Single changes to a helical minibinder against an HflX N-terminal domain

The target was the N-terminal domain of an HflX-type GTPase protein from an Actinomycetes bacterium: MGAIIKSVSHRQPDPAPGAQPERGFVVAVLAPGVDAKEELGELGELSAAARVEVVGELVQHRPRPDPRTYVGKGKLEELKEVYGTSGAEVLVADDELDPVQQRALENALQARVVDRTQLILDIFAQHAVSAEGKLQVELAPA

The starting binder had 70 residues: MTIEERKEVERKEYEAELAAMERPMPILMRIKREKEAAGKATPGFRENIAAVQQLGEATMAMYRALIAGL

Modelled complex:
């Protein structure tokens, strides 16, 4: 089998959507006692693996996320301003968002919003498509 | 570029792809367990996680095979 040798010529697959890193803005609500460095560090690693370049972040310190808007209404206005000037294309939430929270953020920013789970699913989707494409090219028709 | 240099570049690329998938898998499984324990895991969520786990494991196996073929 010489399929791997053929693929290693570095012939680019045809350009695919998302070939360049997507620009992301991180938002987090951190409760007392949460280690911010560890928590945001992990999210940064996940973002990089999802080919998301973090271009800004906003952290709110409070015991619990707001149940409707995630960050609370006052902080949401600040988020809209800093997100709007960041050049970000997606908001990345450090938490698992309820559907109400996600919709509120999407509506406020007019932008795609992903939480930790969706970010991880995007990692697998992106890397799985790339690997599958390489194998399909190497499996020549009979 | 020599054949050995080309192989090393490809090895690094494949290893990076593999690591990018291996690292988040335990995190995803932890999230799944936490949602199940809290009674918040919908059937749709469970189906998505199962599909991603199966696809992720298959994809990582493919990258391991690509690396082994160098």
């Amino acid at each position: 089998m010489g399929a791997i040798i053929k693929s290693v010529s570095h012939r680019q697959p045809d350009p695919a959507p998302g070939a360049q890193p997507e620009r992301g803005f991180v938002v987090a609500v951190l409760a007392p006692g949460v280690d911010a460095k560890e928590e945001l560090g992990e999210l940064g690693e996940l973002s990089a693996a999802a080919r998301v370049e973090v271009v800004g972040e906003l952290v709110q310190h409070r015991p619990r996320p707001d149940p409707r808007t995630y960050v609370g209404k006052g902080k949401l206005e600040e988020l809209k301003e800093v997100y709007g000037t960041s050049g970000a294309e997606v908001l990345v939430a450090d938490d698992e968002l309820d559907p109400v929270q996600q919709r509120a953020l999407e509506n406020a920013l007019q932008a795609r919003v992903v939480d930790r789970t969706q970010l991880i699913l995007d990692i697998f989707a992106q890397h799985a498509v790339s690997a599958e494409g390489k194998l399909q090219v190497e499996l020549a028709p009979a | 570029m020599t054949i050995e240099e080309r192989k090393e570049v490809e090895r690094k690329e494949y290893e990076a792809e593999l690591a990018a998938m291996e690292r988040p898998m335990p995190i995803l499984m932890r999230i799944k367990r936490e949602k199940e324990a809290a009674g918040k895991a919908t059937p749709g969520f469970r189906e998505n996680i199962a599909a991603v786990q199966q696809l992720g494991e298959a994809t990582m196996a493919m990258y391991r095979a690509l690396i082994a073929g160098l």

The site was mostly helical. Its main stretch ran from target Arg116 to Glu138, with Glu42, Glu45 and Leu46 on another helix and Glu96 and Asp98 in a loop. The binder presented two helices to this surface. Each design below was compared with the template, meaning the best binder up to that point. All structures, and all gains, losses and ties, were computed rather than measured.

Design 1. Ile49Val shortened a binder residue in helix 2 that grazed target Thr117 and Leu121. The complex was predicted to form as readily as before. Valine kept no steady contact, suggesting that the original touch contributed little. The template stayed.

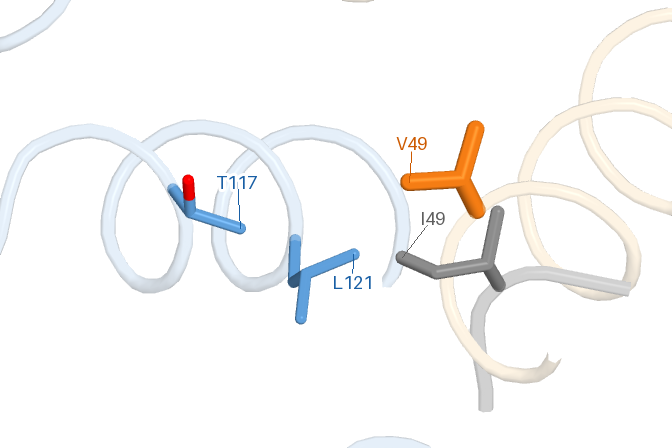
Ile49Val near target Thr117 and Leu121, with the old side chain gray, the new one orange and target residues blue. Throughout, dashed lines are the polar contacts of just the one model drawn; a bond that most other predictions lack is treated as absent in the text.

Design 2. Pro24Asn replaced a helix 1 proline that rested against target Ile120, Ile123 and Phe124. The change appeared detrimental to predicted binding and was dropped. The binder could no longer be placed reliably, so its new contacts were unknown. A polar amide probably suited this hydrophobic patch less well than the nonpolar ring.

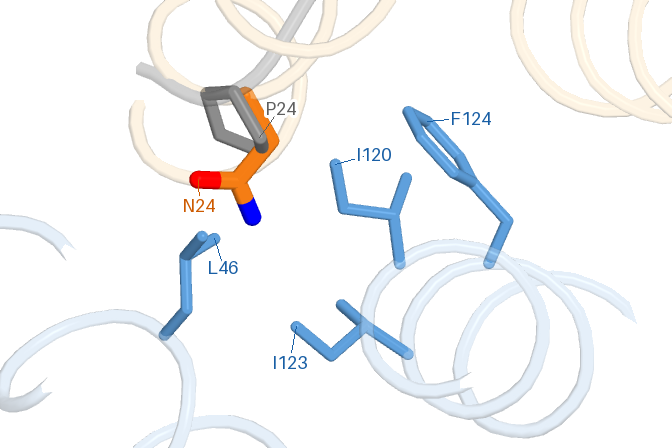
Pro24Asn with target Leu46, Ile120, Ile123 and Phe124.

Design 3. Glu17Gln removed the charge from a helix 1 residue that made a salt bridge with target Arg51 and a hydrogen bond to His127. This did not alter modelled binding, and the template stayed. Glutamine kept the hydrogen bond but lost the bridge, which therefore seemed dispensable. Binder Ile31 also met target Glu96.

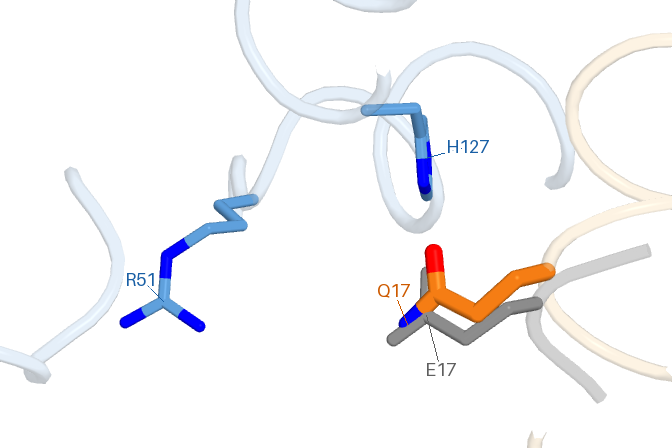
Glu17Gln with target Arg51 and His127.

Design 4. Lys35Leu changed a helix 1 lysine that only brushed target Glu96. No effect on affinity was expected, and the change was not kept. Leucine and binder Ile31 both settled against Glu96, but nonpolar contact with a charged loop residue presumably offered little.

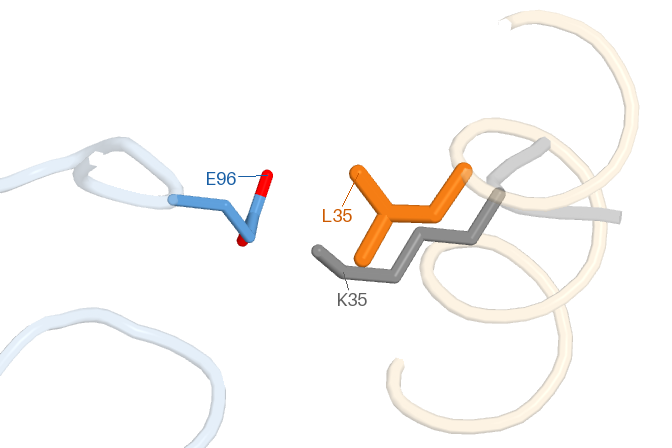
Lys35Leu beside target Glu96.

Design 5. Leu28Lys put a charge in helix 1 where leucine had lain against target Ile120 and Leu121. The predicted consequence for complex formation was a large loss, and the change was discarded. No dependable binding arrangement emerged. The likely cause was the cost of stripping water from a charged group among hydrophobic side chains.

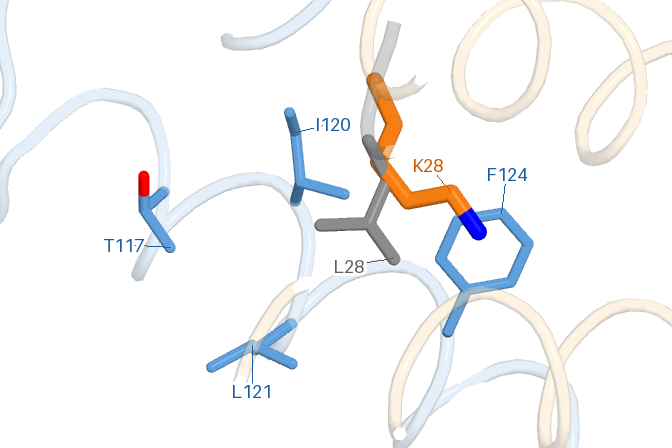
Leu28Lys with target Thr117, Ile120, Leu121 and Phe124.

Design 6. Arg6Val changed an early helix 1 residue with no lasting target contact. The computed affinity did not move, and the template stayed. Valine was also out of the target's reach, although binder Ile31 again met target Glu96.

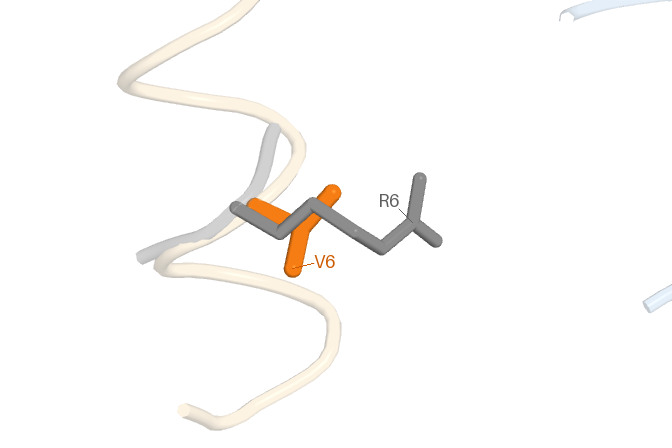
Arg6Val, with the old binder laid onto the new pose and no target residue near enough to draw.

Design 7. Ile27Ala trimmed a helix 1 side chain that contacted target Glu42, Leu46 and Ile120. The complex was predicted to form less readily, so isoleucine was retained. The binder's placement became uncertain. Alanine was probably too small to fill the space between the target's helices.

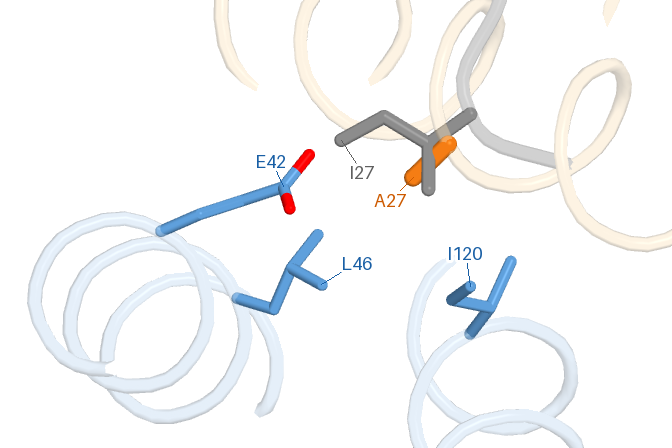
Ile27Ala with target Glu42, Leu46 and Ile120.

Design 8. Glu10Phe placed an aromatic ring at a helix 1 position that had no steady partner on the target. It appeared inconsequential for predicted binding and was not kept. The ring lay against target Glu138, binder Tyr14 touched and hydrogen-bonded to that glutamate, and the Ile31 contact recurred. These peripheral additions apparently counted for little.

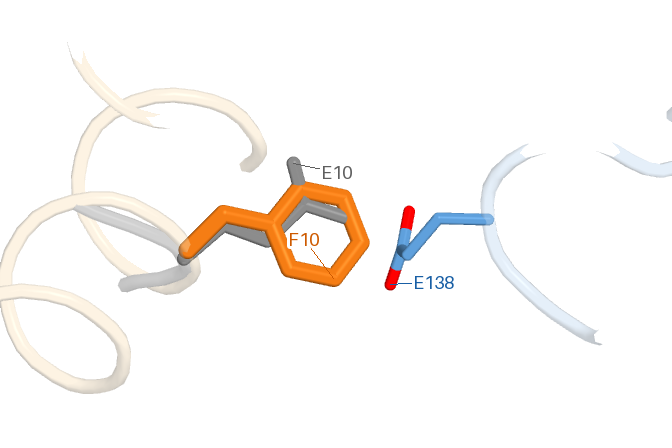
Glu10Phe near target Glu138, with the old binder laid onto the new pose.

Design 9. Gly69Ala changed a residue at the end of helix 2 that made no consistent target contact. Modelled binding was unaltered, and the template stayed. Alanine made no steady contact either, and its usual advantage over glycine in helices may have mattered little so near the terminus.

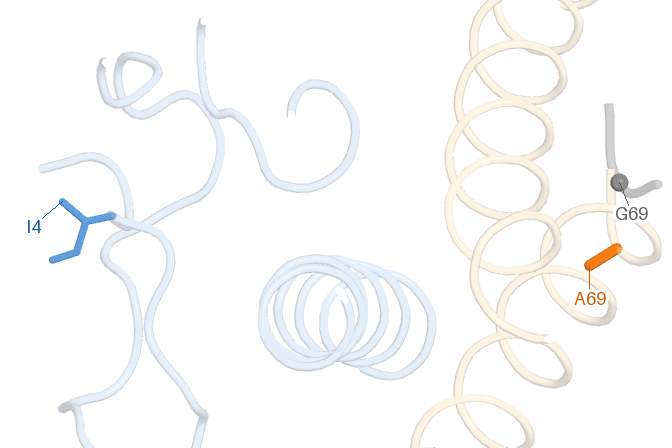
Gly69Ala with target Ile4.

Design 10. Glu13Asp shortened a helix 1 acid that had no regular target partner. The expected effect on affinity was negligible, so the change was left out. Aspartate formed a salt bridge with target Lys134, but exposed ion pairs often gain little because water competes for both charges.

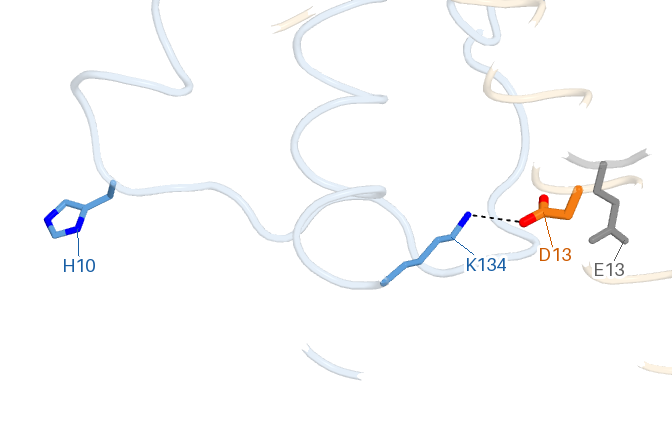
Glu13Asp with target His10 and Lys134.

Design 11. Ala20Leu enlarged a helix 1 residue that sat against target His127. The predicted consequence was a large gain in complex formation, and this design became the template. Leucine itself only skimmed His127, so its own contacts did not explain the result. Elsewhere, binder Val52 reached target Ile120, Leu55 reached Ala125, and Ile31 met Glu96. The last contact had also appeared in neutral designs, so a better seating of helix 2 was the more plausible explanation.

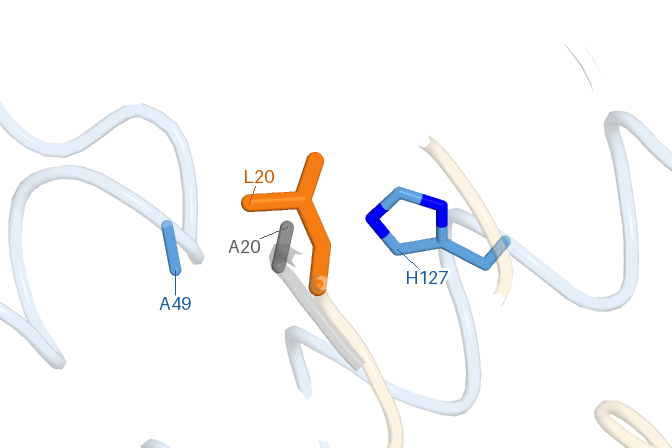
Ala20Leu with target Ala49 and His127.

Design 12. Thr59Val swapped a hydroxyl for a methyl group in helix 2, where the template's threonine touched target His127 and Ala128. The computed affinity moved upward, and the template now carried Ala20Leu/Thr59Val. Valine kept the same partners, while binder Tyr63 lost contact with His127. Since the two side chains have nearly the same shape, the gain probably came from removing a polar group from a partly buried spot.

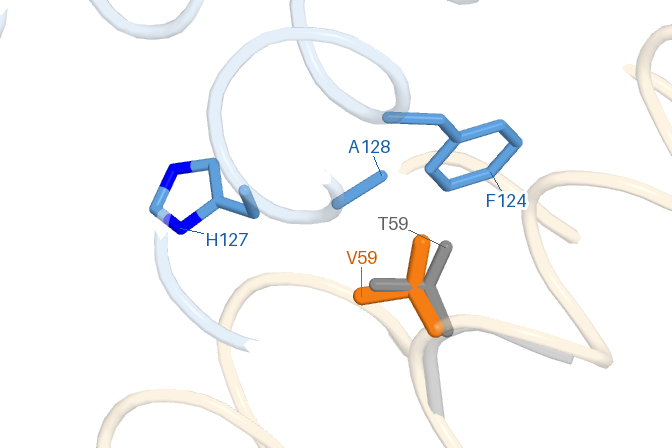
Thr59Val with target Phe124, His127 and Ala128.

Design 13. Lys40Glu reversed a charge in the binder's loop, where lysine had no sustained target contact. The complex was predicted to form just as readily, and the template stayed. Glutamate paired with target Arg64, and binder Lys35 leaned on Glu96, but both contacts were probably too exposed to help.

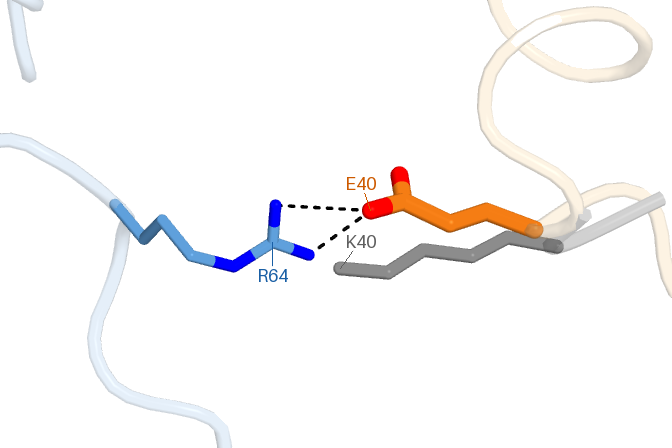
Lys40Glu with target Arg64.

Design 14. Asn48Arg lengthened a helix 2 residue that lightly touched target Thr117. It appeared to make no difference to predicted binding and was not adopted. Arginine lay along Thr117 and formed salt bridges with target Glu96 and Asp115, while binder Phe45 reached Glu96. Immobilizing and desolvating the long side chain may have offset these attractions.

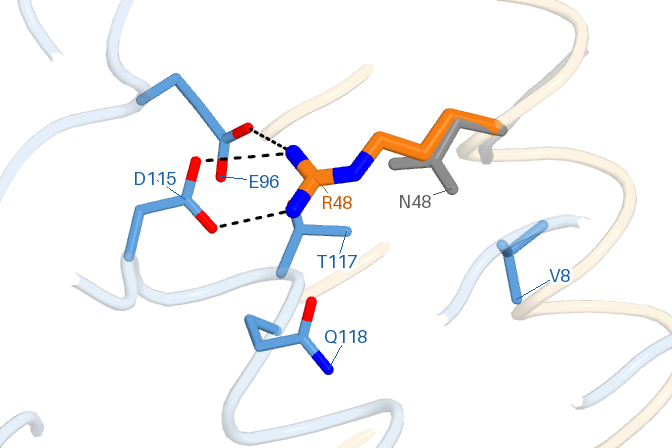
Asn48Arg with target Val8, Glu96, Asp115, Thr117 and Gln118.

Design 15. Tyr63Thr removed a helix 2 ring that rested on target Ala131. Modelled binding stayed about level, and tyrosine was retained. Threonine scarcely reached Ala131. Binder Glu17 traded its hydrogen bond to target His127 for simple contact and gained a salt bridge with Lys134. Either the ring mattered little or this rearrangement compensated.

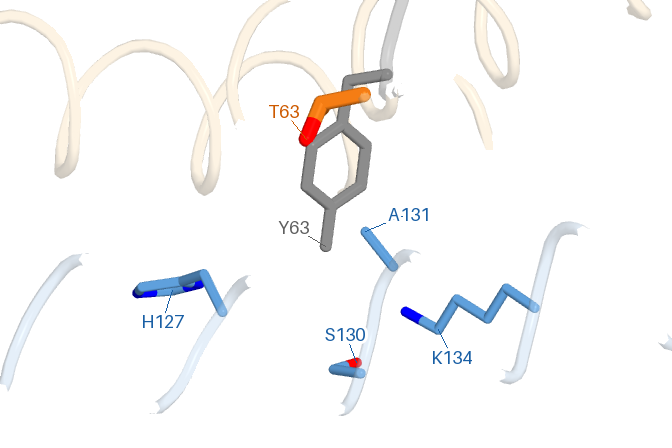
Tyr63Thr with target His127, Ser130, Ala131 and Lys134.

Design 16. Tyr14Asp replaced a helix 1 ring that lay against target Lys134. No effect on affinity was expected, and the template stayed. Aspartate made a salt bridge with that lysine, binder Glu17 and Tyr63 pressed against His127, and binder Glu10 no longer sat near the like charge of target Glu138. This edge seemed to accept ring contact and charge pairing equally.

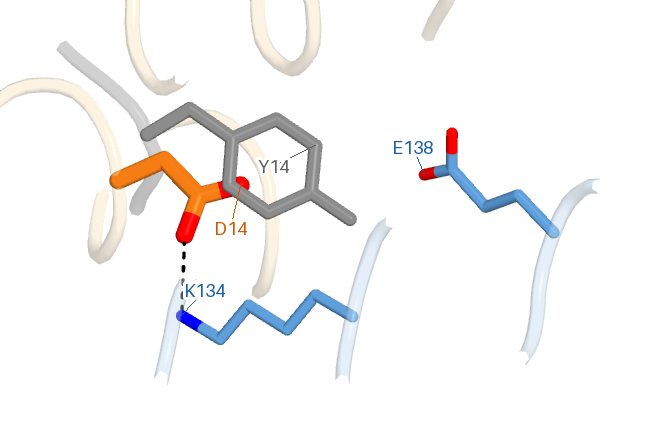
Tyr14Asp with target Lys134 and Glu138.

Design 17. Leu28Ile moved the branch point of a helix 1 side chain that, in this template, contacted target Ile120. The predicted consequence was a loss in complex formation, so leucine stayed. Isoleucine touched both Thr117 and Ile120, and binder Lys35 met Glu96, so lost contacts were not the explanation. Together with the lysine result, this suggested a need for leucine's shape as well as its hydrophobicity, perhaps because isoleucine's branching near the backbone fits a helix less easily.

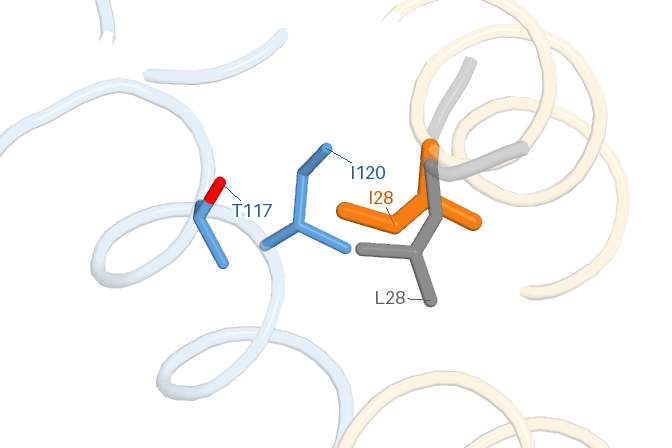
Leu28Ile with target Thr117 and Ile120.

The best design was Ala20Leu/Thr59Val, predicted to bind far better than the start and modelled with a confident interface: MTIEERKEVERKEYEAELALMERPMPILMRIKREKEAAGKATPGFRENIAAVQQLGEAVMAMYRALIAGL

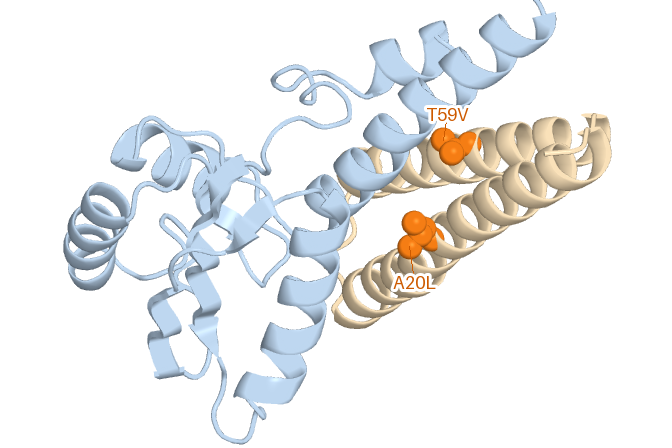
The final complex, with the target pale blue, the binder pale orange and the side chains that differ from the start as orange spheres.

The predictions favored a binder that covered the hydrophobic surface of target Leu46, Ile120, Leu121, Ile123 and Phe124 with well-fitted nonpolar side chains. Binder position 24 did better with proline than with a polar amide, position 27 needed more bulk than alanine, and position 28 preferred leucine to both lysine and isoleucine. Near target His127 and Ala128, leucine was favored at binder position 20 and valine at 59. Binder Met21, Met25, Val52, Leu55, Met62 and Leu66 completed the nonpolar face in the model, although none was varied.

The rim was more permissive, and new salt bridges to target Arg64, Glu96, Asp115 or Lys134 brought no predicted advantage. The predictions argued for avoiding charge, polarity, lost bulk and altered branching at the central positions, and against assuming that more contacts meant a better binder.